The target is the Wadjet protein JetD C-terminal domain-containing protein from a Gammaproteobacteria bacterium.

Target sequence: MIKLTYWGDIDADGFFILNEVRKYAPAITSFMMDRAVLELYQSPMVMENHTLALKELTLLTEQEYELYKSLNTGLFSGNRLEQEKIPLQYVQTQLRQWICETQ

Starting binder sequence: SISSEEKVENAFIVFYRRRSKSSEDIPKAIQKGPALARALQGSTVEEVVDANTAYLEKYRKEAA

This is the structural model for those sequences.
Amino acid sequence: MIKLTYWGDIDADGFFILNEVRKYAPAITSFMMDRAVLELYQSPMVMENHTLALKELTLLTEQEYELYKSLNTGLFSGNRLEQEKIPLQYVQTQLRQWICETQ
Amino acid sequence: SISSEEKVENAFIVFYRRRSKSSEDIPKAIQKGPALARALQGSTVEEVVDANTAYLEKYRKEAA
């Protein structure tokens, strides 16, 4: 069985794209787009000054949607965490764990 | 049984970069993901990690 996962920036656009990807791949999971990653990497977060009306992203999980909503509440130090700000070793560790969990 | 003979048959990552913000990228990513996953079937865990790391490193260099 082929297992796919999506990793994007943790921001409003990243969650919107995840929702759109799920229209084509309903079983796809998200990778490193969760609260634990944001809590660990708040320092490199940025604040983008966009007009961001919340969209009804019905294909997100409850946890994904709650994080998407929380980006605009001031809970974190910004509203965008770029993928490239996460150290490569951390990414590789998480990837090994995900591969092991999906076997 | 998968567990007794399993290398990696079923793991793959689809990476997306926000730079373009174009929905046109979604169809391309959807087509590319399954092809990459098929190419990695039978690989070891480290081979899958290395392949995804190479993809990520190319991505990061282009972003810089």
């Amino acid at each position: 069985m082929i297992k796919l996962t999506y990793w994007g920036d943790i921001d409003a656009d990243g969650f919107f794209i995840l929702n759109e990807v799920r229209k084509y791949a309903p079983a796809i999971t998200s990778f490193m787009m969760d609260r634990a990653v944001l809590e660990l990497y708040q320092s490199p977060m940025v604040m983008e000054n966009h007009t961001l009306a919340l969209k009804e992203l019905t294909l997100l999980t409850e946890q994904e949607y709650e994080l998407y909503k929380s980006l605009n509440t001031g809970l974190f130090s910004g509203n965008r965490l770029e993928q490239e700000k996460i150290p490569l070793q951390y990414v590789q560790t998480q990837l090994r764990q995900w591969i092991c969990e999906t076997q | 049984s998968i567990s007794s003979e399993e290398k990696v048959e079923n793991a793959f990552i689809v990476f997306y970069r926000r730079r373009s913000k174009s929905s046109e990228d979604i169809p391309k990513a959807i087509q590319k993901g399954p092809a990459l996953a098929r190419a990695l079937q039978g690989s070891t865990v480290e081979e899958v990690v290395d392949a995804n790391t190479a993809y990520l490193e190319k991505y990061r260099k282009e972003a810089a």

All structures and binding effects here are model predictions, and experiments might show otherwise.

## Variant 1: V14I + I30M

V14I + I30M in the binder left predicted binding about level with the reference, the best design so far, which at this point was the starting sequence. Val14, in the binder's strand, had rested against target Leu4 and formed backbone hydrogen bonds with target Thr5 and Trp7. Isoleucine contacted Trp7 instead, while Met30 in the first helix kept the contact with target Tyr24. Neither edit was retained.

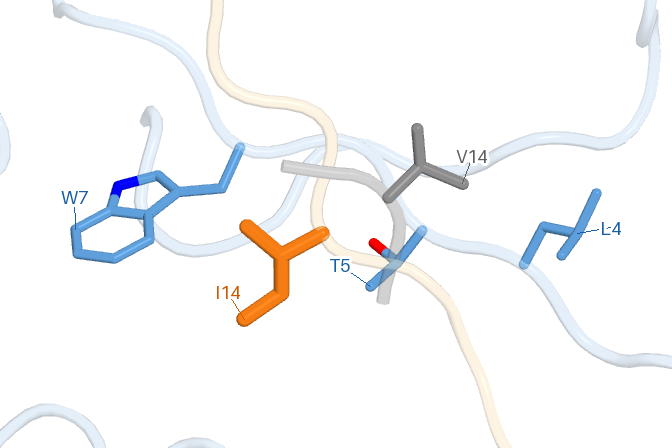
V14I beside target Leu4, Thr5 and Trp7, with the old side chain in gray, the new one in orange and target residues in blue. Only one of the repeated predictions is pictured each time, with dashes for its possible hydrogen bonds; the text goes by what most predictions agree on, which may be fewer bonds.

## Variant 2: P34I + A63H

P34I + A63H yielded a binder predicted to grip the target far more firmly, and it became the reference. In the first helix, Pro34 had touched target Leu4, whereas isoleucine reached target Ile2. Position 63 made no lasting contact in either form. A larger hydrophobic side chain and relief from a helix-distorting proline are plausible explanations, although neither edit was tested alone.

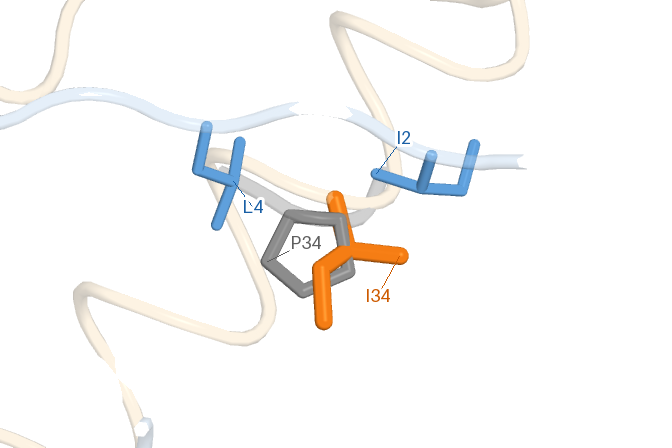
P34I with target Ile2 and Leu4.

## Variant 3: N10P + F15E + K21R

Put simply, N10P + F15E + K21R made the binder stick more tightly in the model, and all three edits were carried forward. Binder Asn10 had lain against target Met1; proline met target Ile2 and formed a backbone hydrogen bond with Lys3, perhaps stiffening the approach to the binder's strand. Glu15 exchanged phenylalanine's contacts with target Thr5, Tyr6 and Trp7 for a hydrogen bond to Gln83. Position 21 stayed clear of the target.

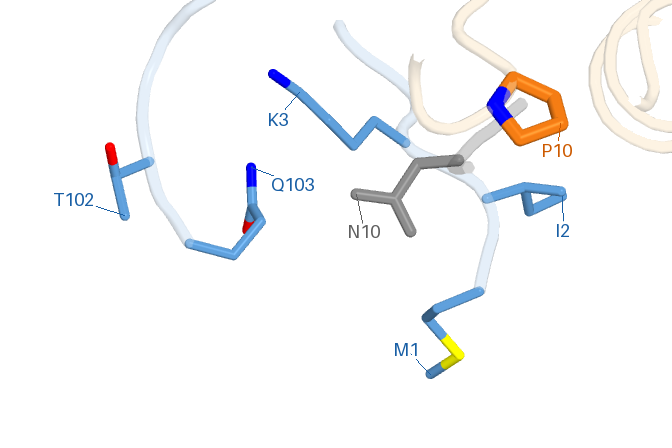
N10P with target Met1, Ile2, Lys3, Thr102 and Gln103.

## Variant 4: V8W + I34S

Carrying V8W + I34S, the binder was predicted to bind far worse than the reference. Its Val8 had fitted against target Ile99, but the bulky tryptophan lay against Thr102. Small, polar Ser34 hardly reached target Ile2 and Leu4, both of which isoleucine had covered in the reference. The binder shifted on the target, and either disruption of hydrophobic contact could have been responsible.

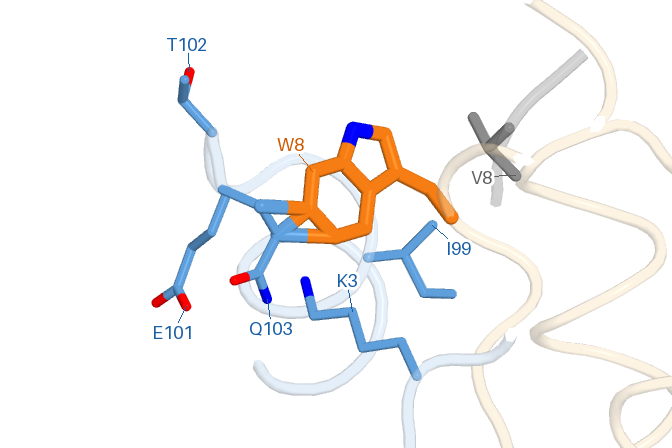
V8W near target Lys3, Ile99, Thr102 and Gln103, with the old binder laid onto the new pose.

## Variant 5: R18K + R38K

R18K + R38K weakened predicted binding. Binder Arg18 had formed a salt bridge with target Asp13 and leaned on Phe16, whereas lysine only grazed target Ile17. Binder position 38 was marginal to target Ile2 with either residue. Since the charges were unchanged, the loss suggests a role for arginine's reach and its flat guanidinium group.

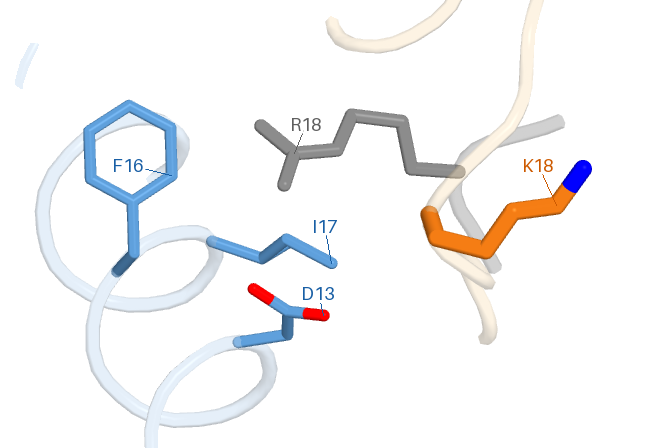
R18K with target Asp13, Phe16 and Ile17.

## Variant 6: Y16F + N52L

Y16F + N52L gave a binder expected to hold the target far less firmly. Phe16, in the loop after the binder's strand, touched target Tyr6 and Ile17 but lacked the hydrogen bond that the Tyr16 backbone had made to Tyr6. Leu52 in the second helix met target Leu95, as asparagine had. Binder Ile13 and Val14 lost contact with target Trp7 and Leu4, respectively, so the strand may have been seated less well.

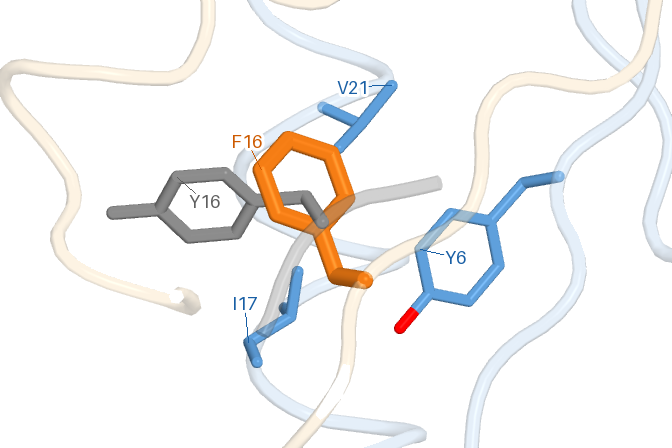
Y16F with target Tyr6, Ile17 and Val21.

## Variant 7: E9D + F12A

E9D + F12A made the binder adhere more tightly in the prediction, and this variant became the reference. The shorter Asp9 kept glutamate's contacts with target Met1 and Lys3, adding a salt bridge to Lys3 and a hydrogen bond from its backbone to target Gln103. Ala12 preserved the strand's backbone bonds to target Lys3 and Thr5, which need no aromatic ring. Binder Arg19 also paired with target Glu48. The new polar contacts may have outweighed the loss of binder Ile34's contacts with target Ile2 and Leu4.

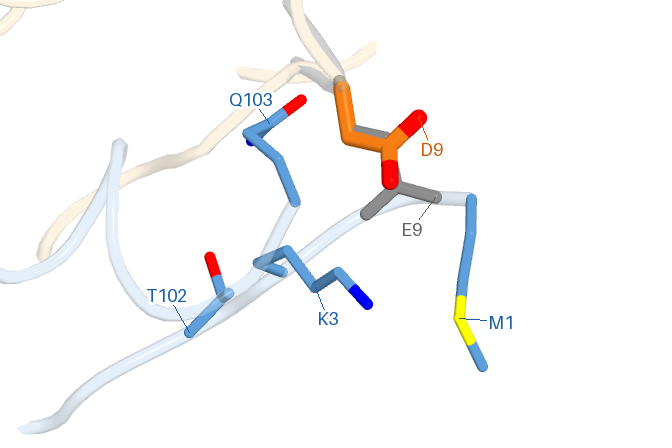
E9D with target Met1, Lys3, Thr102 and Gln103.

## Variant 8: V14L + Y16L

With V14L + Y16L, the binder's computed binding fell below that of the reference. Leu14 maintained the strand pairing and the contacts with target Tyr6 and Ile28, but touched Val21 in place of Leu4. Leu16 stayed against target Ile17 without the backbone bond to Tyr6. Leucine favors strands less than valine does and cannot mimic a tyrosine ring, so either edit may have been costly.

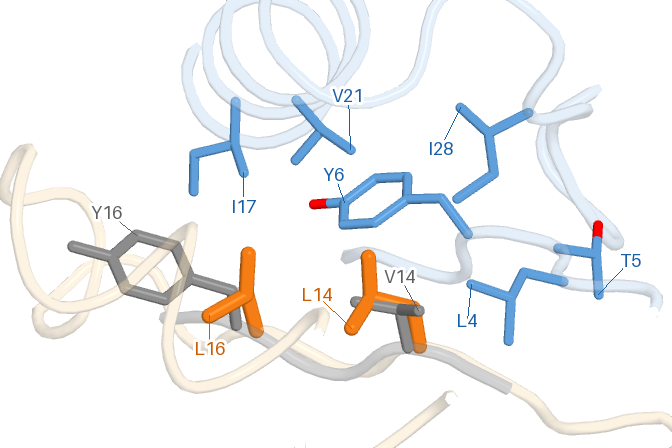
V14L + Y16L among target Leu4, Thr5, Tyr6, Ile17, Val21 and Ile28.

## Variant 9: D9S + P10N + A12L

D9S + P10N + A12L sharply weakened modelled binding. Binder Ser9 lost the salt bridge to target Lys3, and Asn10 hydrogen-bonded to target Lys3 and Thr102. Leu12 lay against target Thr5, Trp7 and Phe31, while the backbone bonds to Lys3 and Thr5 passed from binder position 12 to Ala11. The strand appears to have slipped by one residue, and the new contacts did not compensate.

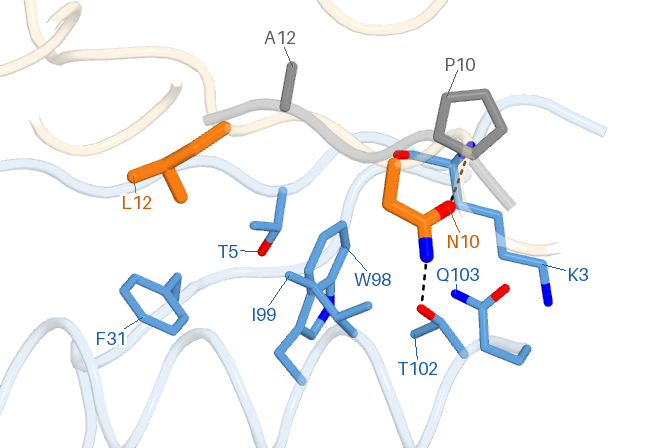
P10N + A12L with target Lys3, Thr5, Phe31, Trp98 and Thr102.

## Variant 10: R17Y + I30H + E46S

R17Y + I30H + E46S produced a binder predicted to grip far less firmly, with no reliable placement on the target. In the reference, binder Arg17 and Glu46 had formed salt bridges with target Glu84 and Arg96, respectively, and Ile30 had covered target Val21 and Tyr24. The edits removed both charges and made a hydrophobic position more polar, but their separate effects could not be resolved.

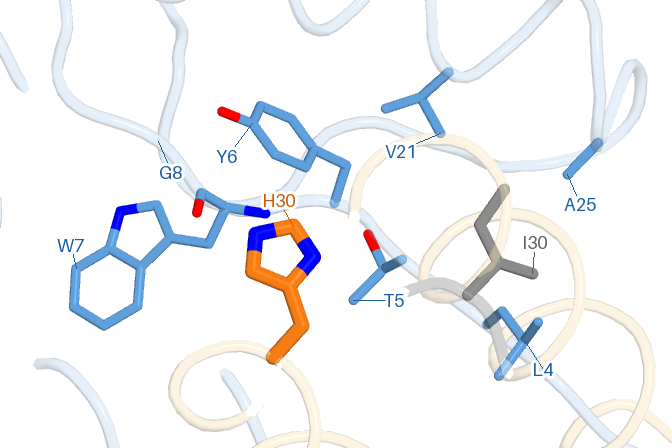
I30H near target Leu4, Tyr6, Val21 and Ala25, with the variant laid onto the earlier design's pose.

## Variant 11: I13V + V14L

In short, I13V + V14L made the binder stick far less tightly in the model. Its Ile13 had nestled among target Trp7, Phe31 and Leu95, whereas valine held no stable contact. Leu14 touched only target Trp7 and lost the backbone pairing. That pairing had survived the same leucine in variant 8, which suggests that shortening Ile13 helped to unseat the strand.

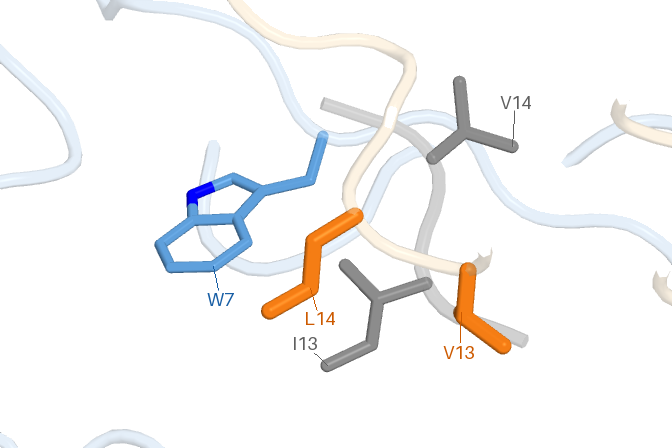
I13V + V14L beside target Trp7, with the old binder laid onto the new pose.

## Variant 12: A11G + E15K

Carrying A11G + E15K, the binder was predicted to bind much like the reference, which stayed in place. Gly11 at the start of the strand gave up alanine's contact with target Trp98, only brushing the surface. Binder Lys15 hydrogen-bonded to target Gln83 as glutamate had. A neutral amide can both donate and accept hydrogen bonds, which may explain why the charge reversal was tolerated.

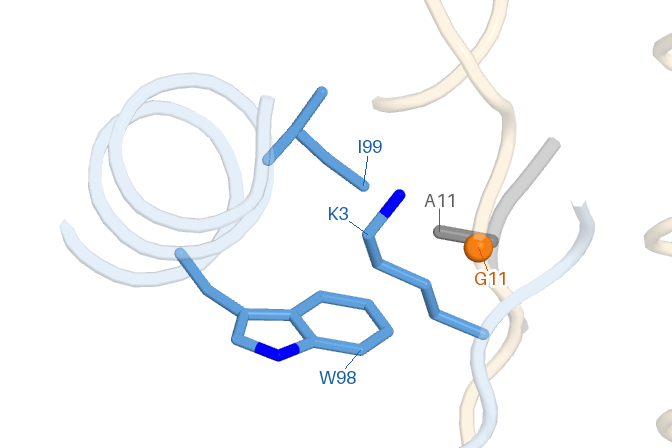
A11G with target Lys3, Trp98 and Ile99.

## Variant 13: L56M + R60K

L56M + R60K left computed binding essentially as it was, and neither edit was kept. In the binder's second helix, Met56 retained leucine's contact with target Trp7 and added Val91, while Lys60 stayed against target Glu84. Both edits conserved the side chain's character. The salt bridges of binder Asp9 and Arg19 disappeared without evident cost, so neither seems indispensable.

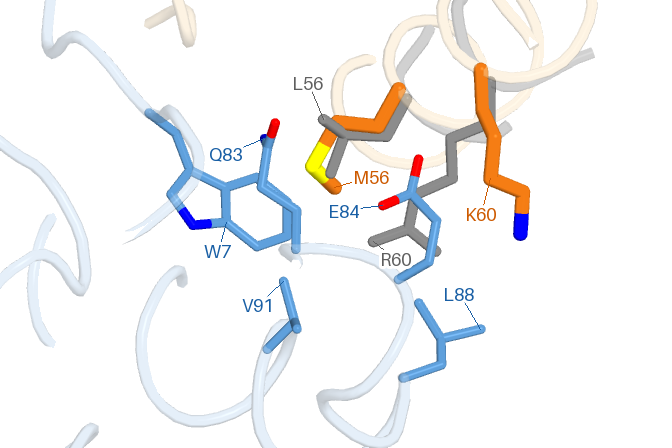
L56M + R60K with target Trp7, Gln83, Glu84, Leu88 and Val91.

## Variant 14: V14L + E15G

V14L + E15G yielded a binder with a weaker predicted grip than the reference. Its Leu14 again stayed paired with the target's strand while trading Leu4 for Val21. Gly15 had no side chain to bond with target Gln83, and binder Arg18 lost its salt bridge to target Asp13. Glycine may have loosened the loop, although leucine could share the blame.

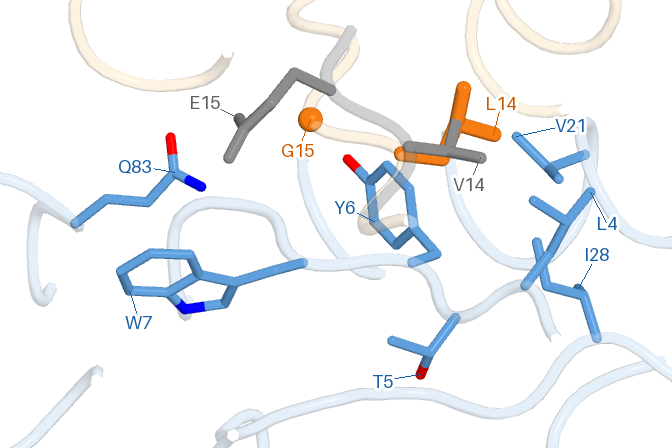
V14L + E15G with target Leu4, Tyr6, Trp7, Val21, Ile28 and Gln83.

## Variant 15: P27L + L56Q

P27L + L56Q made the binder cling far less tightly in the prediction. Pro27 in the first helix had rested on target Tyr24, which leucine scarcely reached. Binder Gln56 remained against target Trp7 and also met Leu88, placing a polar amide between nonpolar groups. Methionine had been tolerated there, so polarity is a plausible liability, alongside the loss of proline against the tyrosine ring.

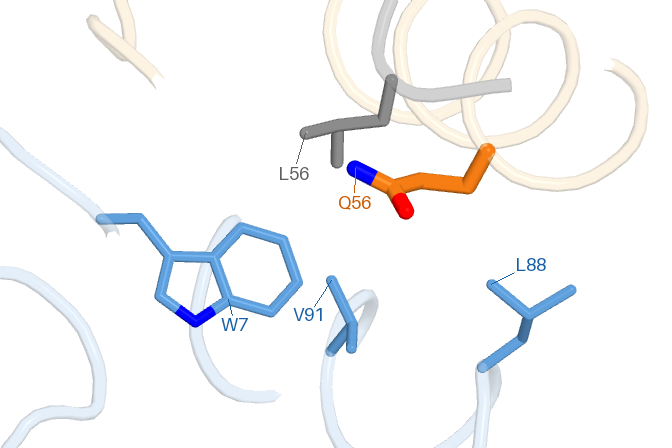
L56Q with target Trp7, Leu88 and Val91.

## Variant 16: E15Q + Y16N

Bearing E15Q + Y16N, the binder was expected to bind far worse than the reference. Its Gln15 kept the hydrogen bond to target Gln83 and touched Trp7. Asn16 hydrogen-bonded to target Tyr6 and the Trp7 backbone but abandoned Ile17, and the pose shifted. Given that position 15 had accepted lysine, removal of the large tyrosine ring is the likelier cause.

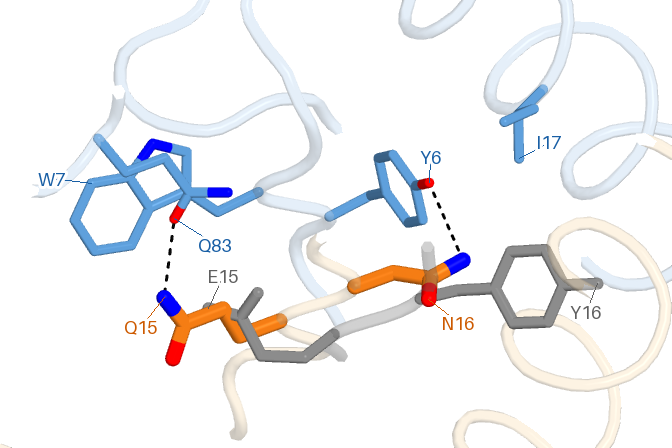
E15Q + Y16N with target Tyr6, Trp7, Ile17 and Gln83.

## Variant 17: V8L + G33W

V8L + G33W greatly reduced predicted binding. Binder Leu8 kept valine's contact with target Gln103 but lost Ile99. In the first helix, Gly33 had only skimmed target Leu4, whereas tryptophan pressed against Leu4 and Val21. Binder Asp9 and Arg18 lost contact with target Lys3 and Phe16, respectively, suggesting that the added bulk displaced other parts of the interface.

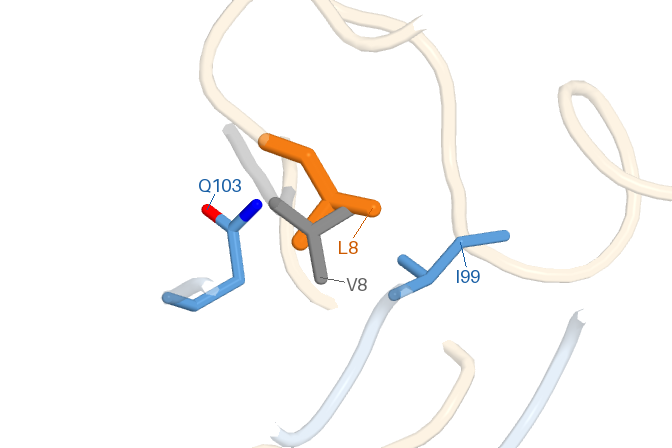
V8L with target Ile99 and Gln103.

## Variant 18: E15A + I26T + Q41S

E15A + I26T + Q41S gave a binder modelled to hold on less firmly. Its Ala15 could not hydrogen-bond to target Gln83. Thr26 in the first helix still met target Val21 and Tyr24 but no longer Glu20, and offered less nonpolar surface than isoleucine. Position 41 remained away from the target, so the other two edits are the more probable causes.

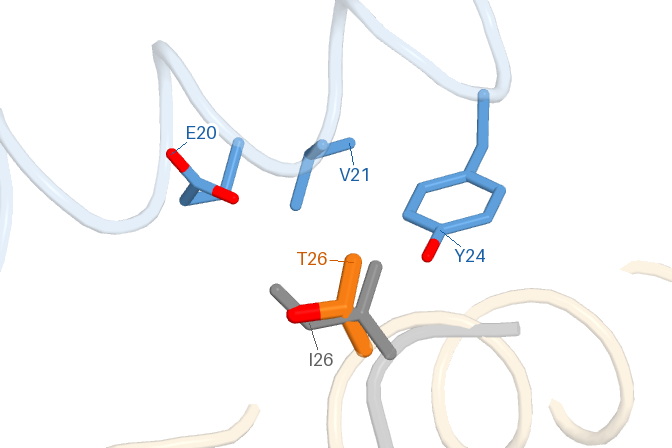
I26T with target Glu20, Val21 and Tyr24.

## Variant 19: Y16H + R17M + A37Q

Put plainly, Y16H + R17M + A37Q made the binder stick far less tightly in the model, which found no dependable pose. Histidine replaced the tyrosine that had engaged target Tyr6 and Ile17, and methionine removed the charge paired with target Glu84. Gln37 put a longer, polar side chain where the binder's alanine had met target Ile2. Any of these could have contributed.

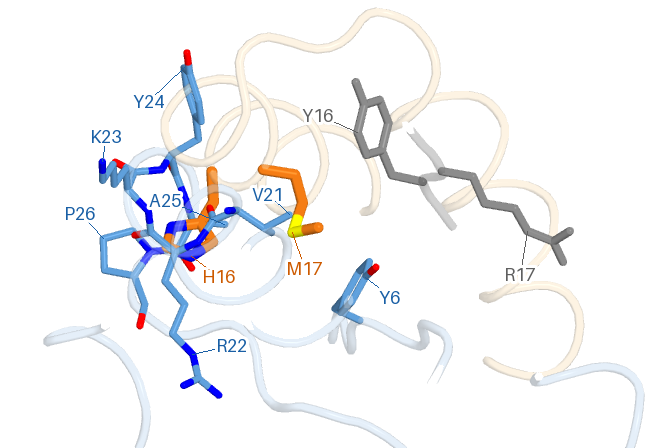
Y16H + R17M near target Tyr6, Val21 and Tyr24, with the variant laid onto the earlier design's pose.

## The best design and the target's preferences

Variant 7 was the best design overall, combining E9D + N10P + F12A + F15E + K21R + P34I + A63H. It was predicted to bind far better than the starting binder, with a confidently modelled interface.

Final binder sequence: SISSEEKVDPAAIVEYRRRSRSSEDIPKAIQKGIALARALQGSTVEEVVDANTAYLEKYRKEHA

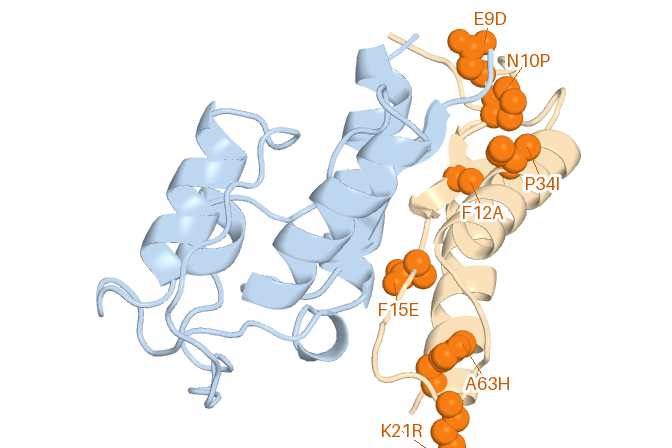
The whole final complex, with the target in pale blue, the binder in pale orange and side chains that differ from the start as orange spheres.

Because edits always came in groups, preferences at single positions are inferences. The predictions favor a binder strand paired with target Lys3, Thr5 and Trp7, with alanine at binder position 12, isoleucine at 13 facing target Trp7, Phe31 and Leu95, and a β-branched residue at 14. Ahead of that strand, they favor a compact Val8 against target Ile99, followed by Asp9 and Pro10 near target Lys3.

In the following loop, the model preferred a long polar side chain at binder position 15 for target Gln83, tyrosine at 16 for target Tyr6 and Ile17, and arginines at 17 and 18 for target Glu84 and Asp13. In the helices, it preferred nonpolar residues at binder positions 26, 27 and 30 around target Tyr24, isoleucine at 34, and leucine or methionine at 56 against target Trp7.

The predictions argue against replacing binder Tyr16, shortening Ile13, placing leucine at 14, adding bulk at 8 or 33, and putting polar groups on the helices' hydrophobic contacts. Additional contacts did not make up for disturbed strand pairing.